Computed design notes: a 92-residue minibinder against the antitoxin VbhA domain-containing protein from Cyanobacteriota

Target sequence: MNRIRDVVQKALATGYLTVEAENQLRQLLTTRYDLEDFNAFMALQEAAMTGKVKQESRERCGIK
Starting binder sequence: SEVSEVLEEYFDIIGSPDGIRYLFSVLERRVDDSDKLSEEVKRRMRRYIRRGRELVEIAVSDEIEDEEIKERAYKLAFRIIYPLFILLFANQ

The two are predicted to dock like this:
Amino acid sequence: MNRIRDVVQKALATGYLTVEAENQLRQLLTTRYDLEDFNAFMALQEAAMTGKVKQESRERCGIK
Amino acid sequence: SEVSEVLEEYFDIIGSPDGIRYLFSVLERRVDDSDKLSEEVKRRMRRYIRRGRELVEIAVSDEIEDEEIKERAYKLAFRIIYPLFILLFANQ
């Protein structure tokens, strides 16, 4: 199972956060996470909110 | 998402700087009550919360006339709240 930092690093590198990656993050967030994983998550959220990372779930929801 | 639903529950509150001030109090209580987070992580979260509270005070200030500055402060405070809600409430 990947760590939060691993999921974040891939999403930042590709500019794309898949539904699978979101589900992995949701599971990982229910466990203990350290400062490095916290910082990684904050960076991913900033990238998503500023458009540097596109979220598959948001792209597909627009099709309803 | 689950986080969006939580934020929508506070929609009337989020629609104003006073609402955002209340949300930072909720986040702070959740940090204090967490038993899964190390003190190092809690301290970093509290730094973000302190920064967010400062931004809210800019957004509500009677002494700042520039509405664009106040709107930017409001937006930046929200950018702190959103990920912290995810981090703190993903576990219920």

Every structure and every outcome described here is a computed prediction; nothing has been measured.

1. Glu67Pro is the first replacement, made on the starting design, which serves as the reference. It is predicted to be harmless, with no real difference from the reference. Binder residue 67 sits in helix 4 and has no steady contact with the target, either as glutamate or as proline. Two contacts elsewhere do disappear: binder Leu87 no longer touches target Met42, and binder Ala90 no longer touches target Leu29. Proline is usually awkward inside a helix, yet no cost is predicted, and the contacts do not say why. The reference keeps Glu67.

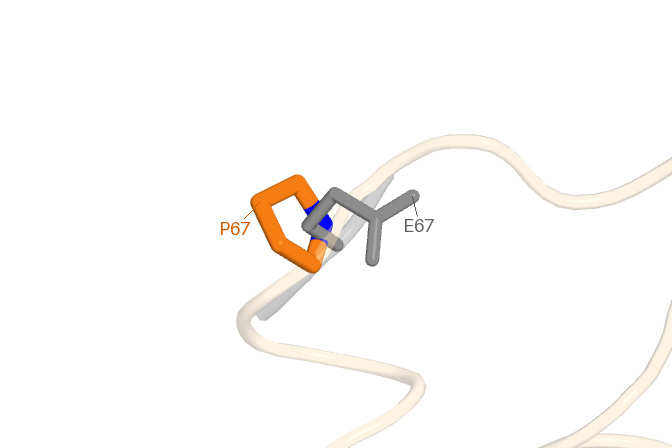
Close-up of Glu67Pro, with the old side chain in gray and the new one in orange; no target residue, which would be blue, is close enough to be drawn. These views use one predicted model apiece and draw its polar contacts as dashes; the text goes by what most predictions agree on, which may be fewer bonds.

2. Arg44Phe comes next, in helix 3 of the binder. This replacement is expected to hurt badly, and it ranks far below the reference. In the reference, Arg44 lies along target Leu35 and Phe38 and forms a hydrogen bond with target Asn39. With phenylalanine in its place, the model no longer settles on a reliable placement of the two chains, so no new contacts can be read. A likely reason is that a stiff, bulky aromatic ring is a poor substitute here for a long, flexible side chain. Arg44 stays.

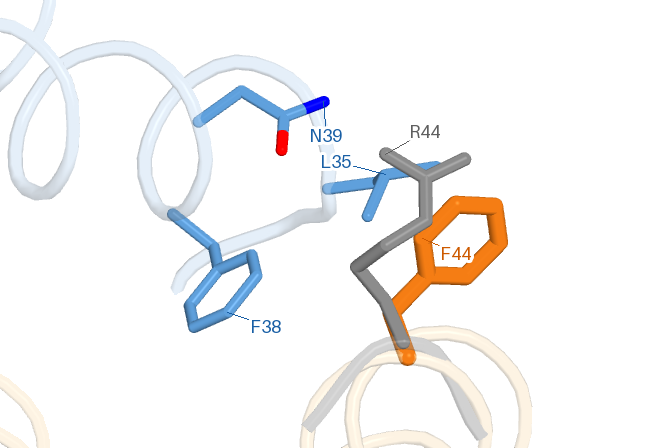
Close-up of Arg44Phe, with target residues Leu35, Phe38 and Asn39 drawn.

3. Arg79Ser moves to helix 4. By the score it is far inferior to the reference. Arg79 of the binder rests its long side chain against target Met49, at one end of the contact surface. Serine is much shorter, and with it the predicted complex loses its dependable arrangement, leaving no contacts to compare. The small side chain probably cannot reach far enough to replace what arginine covers, though without a trustworthy pose this remains a guess. The reference still carries Arg79.

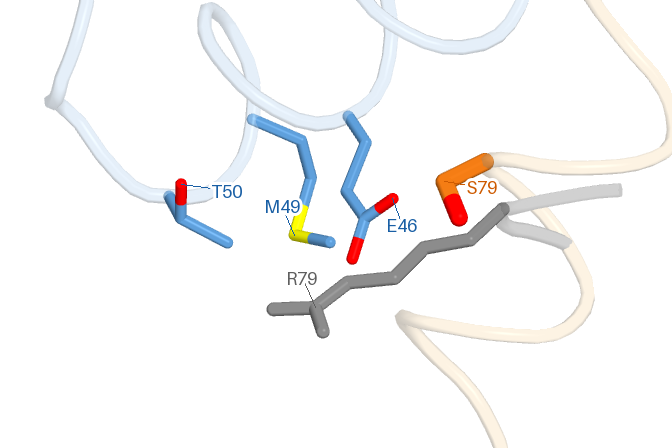
Close-up of Arg79Ser, with target residues Glu46, Met49 and Thr50 drawn.

4. Arg44Met returns to helix 3. The replacement is predicted to be harmless, level with the reference. Methionine keeps the contacts with target Leu35 and Phe38 but gives up the hydrogen bond to target Asn39. Elsewhere, the side chain of binder Lys36 gains a hydrogen bond to the backbone of target Thr30, while binder Leu87 loses its touch on target Met42. Methionine is long, flexible and nonpolar, which may be why it can cover the same two greasy residues without arginine's charge. A tie brings no change, so Arg44 remains in the reference.

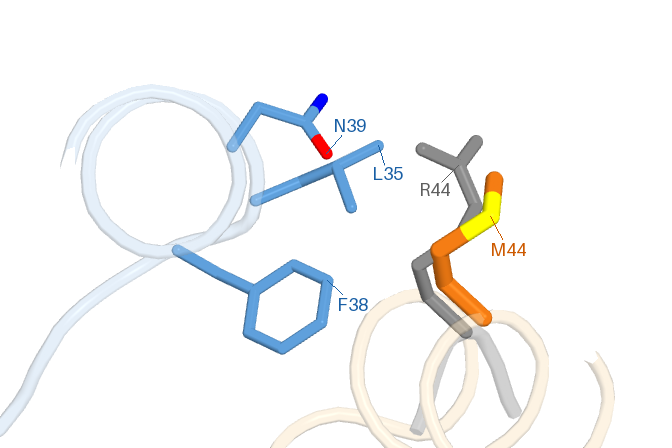
Close-up of Arg44Met, with target residues Leu35, Phe38 and Asn39 drawn.

5. Leu37Val changes a loop residue of the binder. It is superior to the reference by the score, a plain gain. Both the old leucine and the new valine lie against target Tyr33, so the direct contact survives in a smaller form. The neighbouring loop residues shift their bonding: the backbone of binder Asp35 now hydrogen-bonds to target Arg32, and binder Lys36 pairs backbone to backbone with target Tyr33. In exchange, the backbone bond from Lys36 to Arg32 is gone, as is the contact between binder Leu87 and target Met42. The slimmer side chain may let the loop sit more comfortably beside the target. Val37 is carried forward, and the design that contains it becomes the reference.

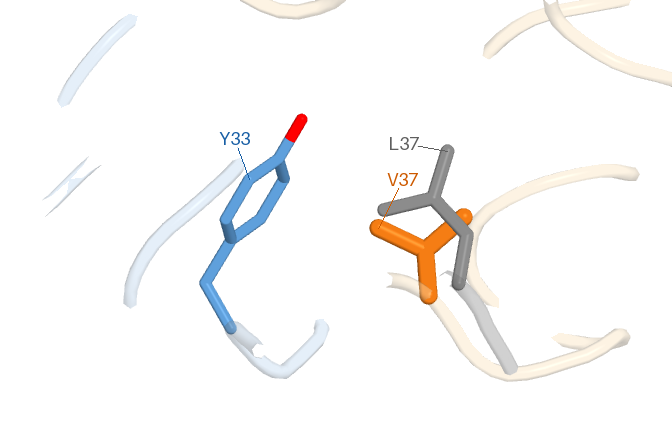
Close-up of Leu37Val, with target residue Tyr33 drawn.

6. Ala90Pro is made near the end of the binder chain, in a loop. The replacement is predicted to be helpful, again by a plain margin. Alanine 90 touches only target Leu29; proline touches Leu29 and target Thr30 as well. Binder Lys36 also changes, coming to rest against Thr30 while its side chain gives up a hydrogen bond to the backbone of Leu29. Proline offers more nonpolar surface than alanine, and this probably accounts for the wider contact. Pro90 is carried forward, so the reference now holds Val37 and Pro90.

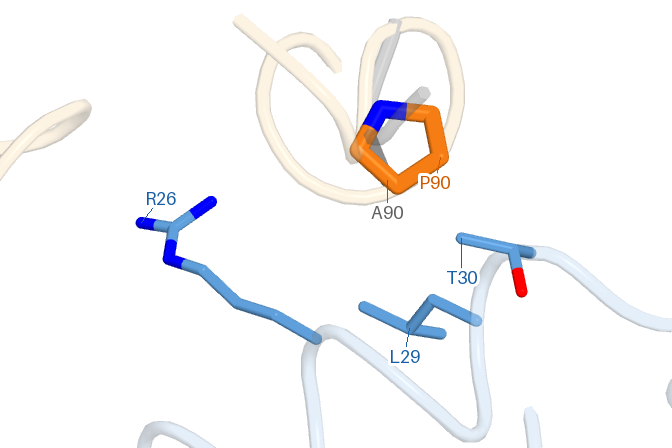
Close-up of Ala90Pro, with target residues Arg26, Leu29 and Thr30 drawn.

7. Tyr48Lys is tested in helix 3. It is expected to hurt, and it falls plainly below the reference. Tyr48 of the binder lies on target Phe38 and Met42, and lysine still touches both, so the list of direct contacts is unchanged. One contact is lost at a distance: the backbone of binder Leu87 no longer hydrogen-bonds to target Tyr33. The likeliest explanation is a mismatch of character, since a charged chain suits an aromatic and a thioether side chain less well than tyrosine's ring does. The reference retains Tyr48.

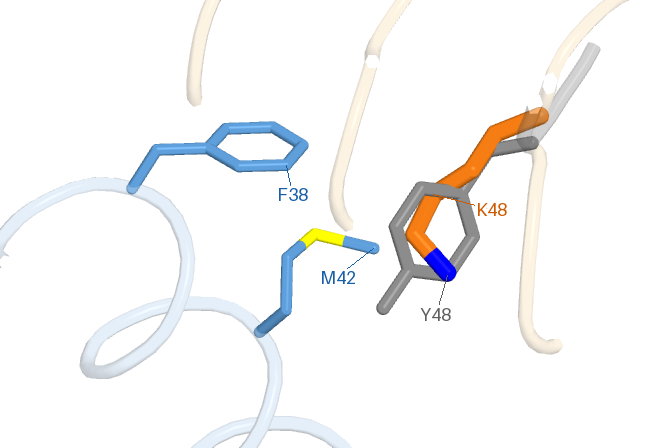
Close-up of Tyr48Lys, with target residues Phe38 and Met42 drawn.

8. Val3Ile makes a small change in helix 1 of the binder. By the score it is neither superior nor inferior to the reference. Neither valine nor isoleucine has a steady contact with the target at this position, and no contacts change elsewhere. The two side chains are both nonpolar and differ by a single carbon, so a neutral result is unsurprising. Val3 stays in the reference.

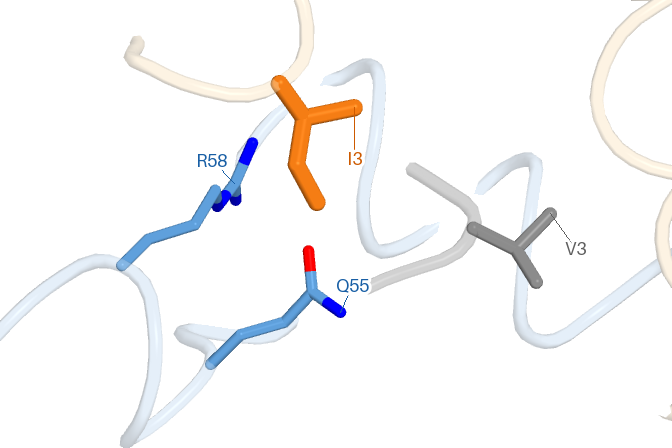
Close-up of Val3Ile, with the old binder laid onto the new pose and target residues Gln55 and Arg58 drawn.

9. Pro83Ile goes into helix 4, where the binder faces the target directly. The replacement is predicted to be harmful, and by a large margin. Pro83 contacts target Met42, Gln45 and Met49. Isoleucine holds on to Met42 and Gln45 and adds target Phe41, but it loses Met49. Next door, binder Leu84 loses its contacts with target Phe38 and Met42. Binder Lys36 shifts too, trading its contact with Thr30 for one with Tyr33 and a side-chain hydrogen bond to the backbone of Leu29. A bulkier, branched side chain may push the neighbouring leucine out of place. Pro83 remains.

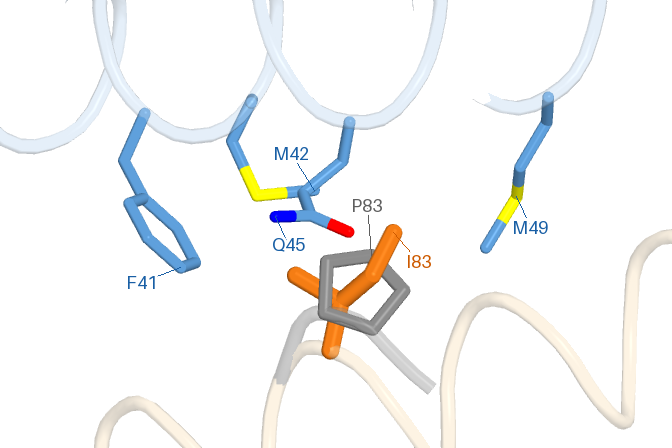
Close-up of Pro83Ile, with target residues Phe41, Met42, Gln45 and Met49 drawn.

10. Val3Leu revisits helix 1. This replacement, too, is predicted to be harmless, indistinguishable from the reference. Leucine, like valine, makes no steady contact with the target, and nothing changes elsewhere in the interface. One nonpolar side chain has been exchanged for a slightly larger one at a place the target does not firmly touch, so there is little here for the target to respond to. The reference is unchanged, with Val3 in place.

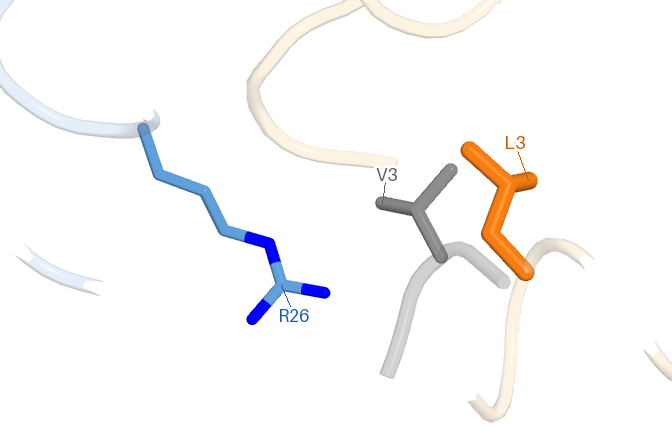
Close-up of Val3Leu, with target residue Arg26 drawn.

11. Leu87Thr alters a helix 4 residue on the target-facing side. It is expected to hurt severely, ranking far below the reference. Leu87 of the binder touches target Tyr33, Phe38 and Phe41, and its backbone hydrogen-bonds to Tyr33. Once threonine takes its place, the model gives no dependable pose, and the fate of each contact cannot be followed. Threonine is shorter and partly polar, so it probably fills the space among these aromatic rings poorly. Leu87 is kept.

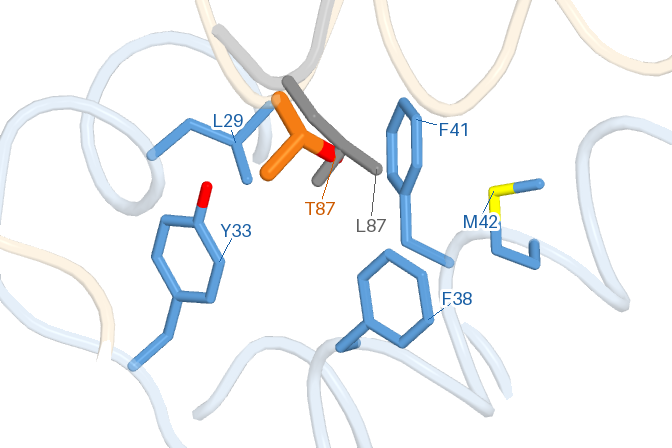
Close-up of Leu87Thr, with the variant laid onto the earlier design's pose and target residues Leu29, Tyr33, Phe38, Phe41 and Met42 drawn.

12. Glu8Gln removes a negative charge from helix 1 of the binder. The outcome is level with the reference, so the replacement is predicted to be harmless. Residue 8 has no steady target contact as glutamate and gains none as glutamine. The two side chains are nearly the same size, and at this position the lost charge appears to matter little to the predicted binding. The reference goes on with Glu8.

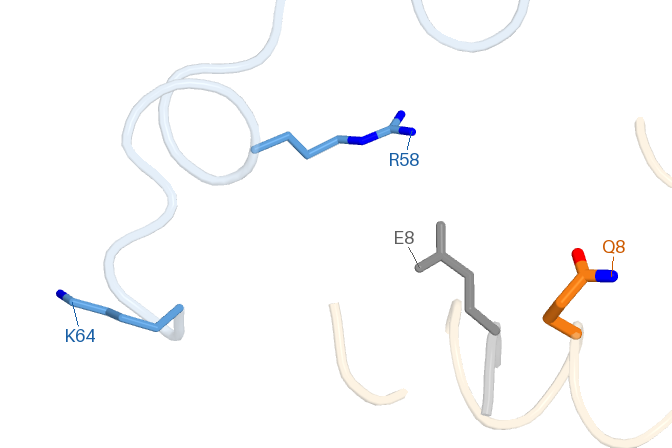
Close-up of Glu8Gln, with target residues Arg58 and Lys64 drawn.

13. Ser1Gln changes the first residue of the binder, which lies in a loop. By the score it neither gains nor loses against the reference. Ser1 has only a faint brush with target Glu22 and Ser57, and glutamine has no steady contact at all. The longer polar side chain therefore finds no lasting partner, and giving up so slight a contact seems to cost nothing. Ser1 stays.

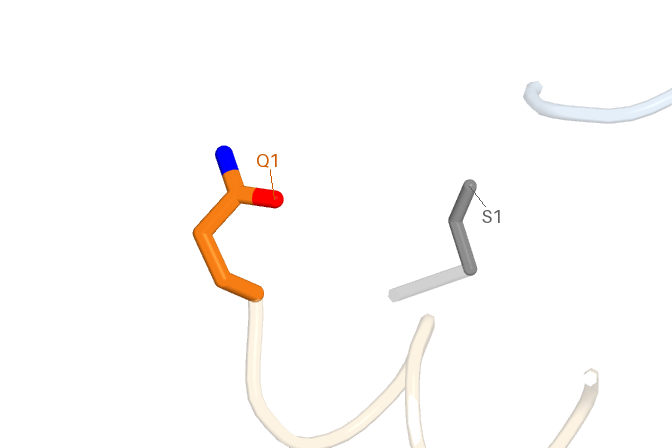
Close-up of Ser1Gln, with the old binder laid onto the new pose; no target residue is close enough to be drawn.

14. Pro83Tyr places a large aromatic side chain in helix 4. It is far inferior to the reference by the score. Several contacts are gained: the backbone of Tyr83 hydrogen-bonds to target Gln45, its side chain bonds to target Glu46, binder Arg79 forms a salt bridge with Glu46, and binder Tyr82 reaches target Met49. Tyr83 itself keeps Met42 and Gln45 but loses Met49, and binder Leu84 gives up both Phe38 and Met42. The added polar bonds evidently do not make up for the rest, perhaps because so large a side chain disturbs the nonpolar contacts beside it. Pro83 remains in the reference.

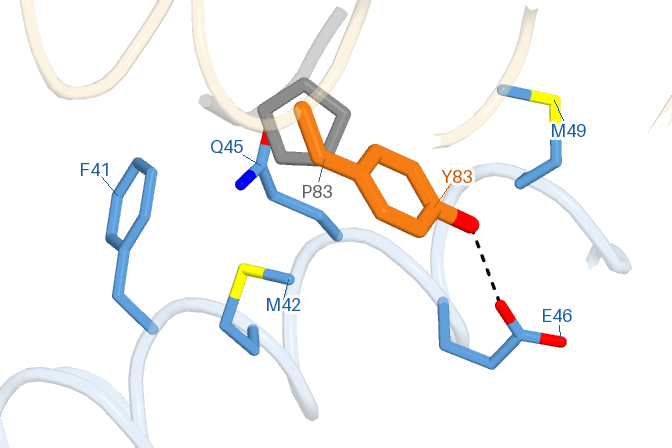
Close-up of Pro83Tyr, with target residues Phe41, Met42, Gln45, Glu46 and Met49 drawn.

15. Glu2His is made at the start of helix 1. The replacement is predicted to be harmless, on a par with the reference. Here a defined contact does vanish: Glu2 of the binder forms a salt bridge with target Arg26, and histidine has no steady contact in its place. Since the ranking hardly moves, this salt bridge probably contributes little to the predicted binding. Glu2 is nonetheless retained, because the variant offers no gain.

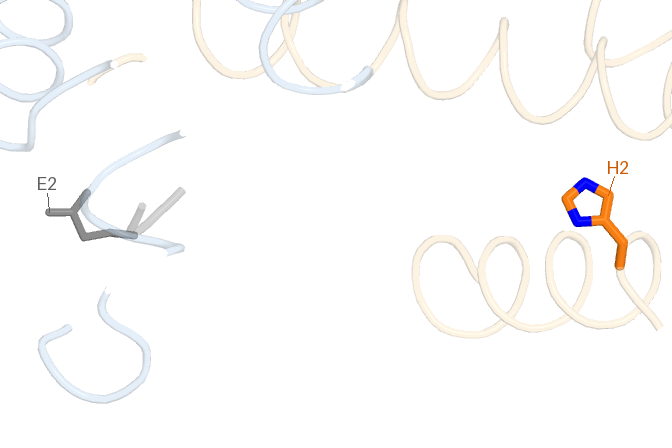
Close-up of Glu2His, with the old binder laid onto the new pose; no target residue is close enough to be drawn.

16. Glu8Pro puts proline into helix 1. It matches the reference, neither helping nor hurting by the score. Residue 8 lacks a steady target contact before and after, and no other contact changes. Proline often disturbs a helix, so some penalty might have been feared; none is predicted, and the contacts offer no explanation. Glu8 stays.

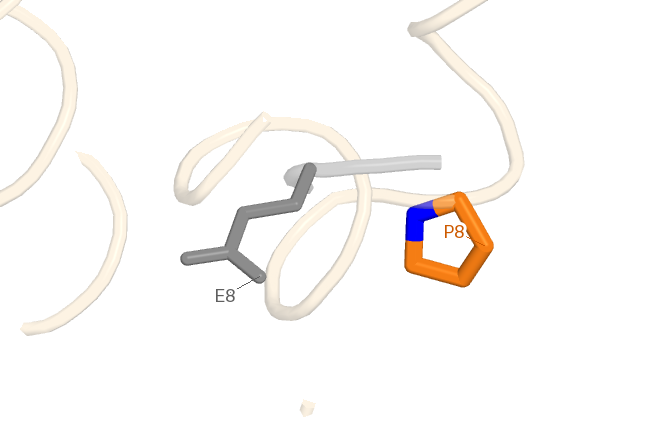
Close-up of Glu8Pro, with the old binder laid onto the new pose; no target residue is close enough to be drawn.

17. Pro83Val tries a smaller branched side chain in helix 4. It is expected to hurt, again by a large margin. Valine touches target Phe41, Met42 and Gln45, so it gains Phe41 but loses the contact with Met49 that proline makes. Binder Leu84 once more loses both Phe38 and Met42. Valine is close to proline in size, so bulk alone is an unlikely cause; the loss of Leu84's contacts, shared with the isoleucine and tyrosine variants, is the more consistent clue. Pro83 is kept.

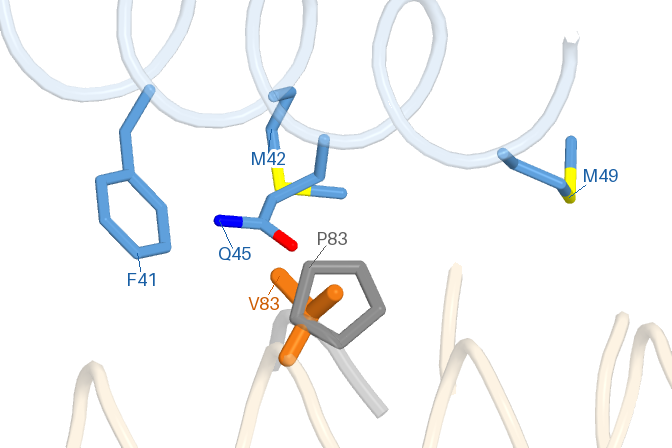
Close-up of Pro83Val, with target residues Phe41, Met42, Gln45 and Met49 drawn.

18. Glu8Ser shortens the same helix 1 side chain and removes its charge. The replacement is predicted to be harmless, with a ranking about equal to the reference. Serine has no steady contact with the target, just as glutamate has none, and the rest of the interface is unaltered. A position that the target does not hold can evidently accept a small polar residue as well as a charged one. The reference still has Glu8.

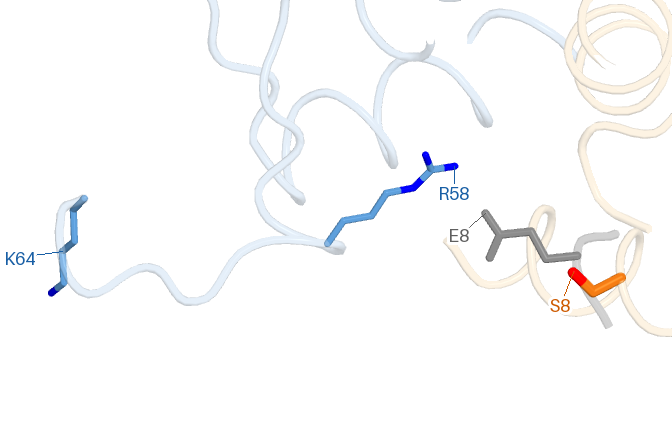
Close-up of Glu8Ser, with target residues Arg58 and Lys64 drawn.

19. Lys36Asn changes the binder loop beside Val37. It is superior to the reference by the score, a plain gain. The lysine side chain hydrogen-bonds to the backbone of target Thr30 and rests against that residue. The asparagine side chain instead bonds to the backbone of target Leu29 and Thr31 and touches Thr31, while residue 36 also pairs backbone to backbone with target Tyr33. Binder Pro90 gains contact with target Arg26, including a hydrogen bond from its own backbone. Two backbone bonds are lost, from Asp35 to Arg32 and from Leu87 to Tyr33. Asparagine's compact polar amide is probably well suited to bonding with exposed backbone. Asn36 is carried forward.

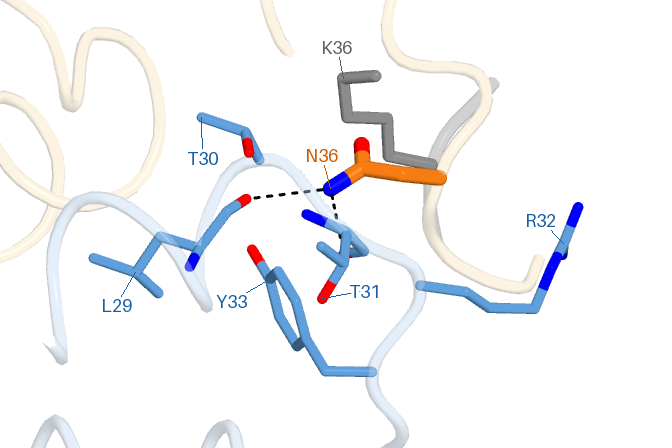
Close-up of Lys36Asn, with target residues Leu29, Thr30, Thr31, Arg32 and Tyr33 drawn.

The best design overall is this last one, with Leu37Val/Ala90Pro/Lys36Asn together. It ranks far above the starting design, and its interface is predicted with confidence.

Final binder sequence: SEVSEVLEEYFDIIGSPDGIRYLFSVLERRVDDSDNVSEEVKRRMRRYIRRGRELVEIAVSDEIEDEEIKERAYKLAFRIIYPLFILLFPNQ

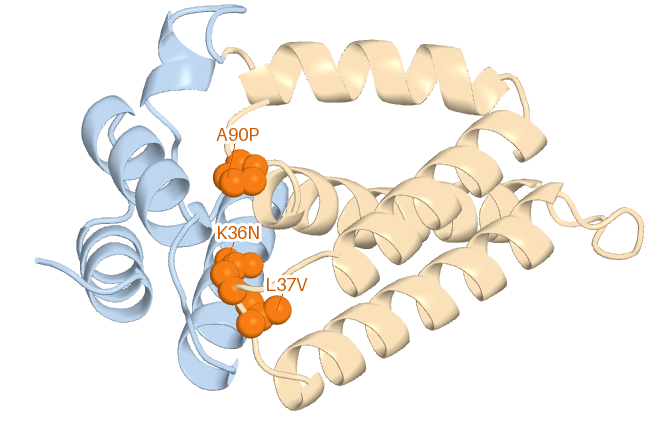
The whole final complex, with the target in pale blue, the binder in pale orange, and the side chains that differ from the start as orange spheres.

What this target wants from a binder, as far as the predictions go, is a nonpolar surface on helices 3 and 4 and a compact loop between the first and third helices. The center of the site is greasy: target Leu35, Phe38, Phe41 and Met42, with Tyr33 and Met49 toward the edges. Binder Leu87 and Tyr48 serve it best as they are. The predictions disfavor a shorter, partly polar threonine at 87 and a charged lysine at 48. Val41, Met45, Leu84 and Ile86 also touch this surface, but they were never varied, so their importance is inferred from contacts alone.

Position 83 favors proline over isoleucine, valine and tyrosine. All three lose the contact with Met49 and disturb Leu84, so new contacts there should not be taken as a gain in themselves. Position 79 favors a long arginine over serine; in the final design it reaches both Met49 and Glu46. Position 44 needs a long, flexible side chain, and arginine and methionine do equally well, whereas phenylalanine is strongly disfavored. The hydrogen bond to Asn39 therefore seems dispensable.

In the loops, the predictions favor a small polar asparagine at 36, which can bond to the target's backbone near Leu29 and Thr31, a slim valine at 37 against Tyr33, and proline at 90 beside Leu29 and Thr30. Each was tested against only one alternative, so other side chains may do as well.

Positions 1, 2, 3, 8 and 67 tolerate every replacement tried, and even the salt bridge from Glu2 to Arg26 can go without a predicted penalty. Effort is better spent on the nonpolar center and the loop contacts, while avoiding short or charged side chains where the target is greasy.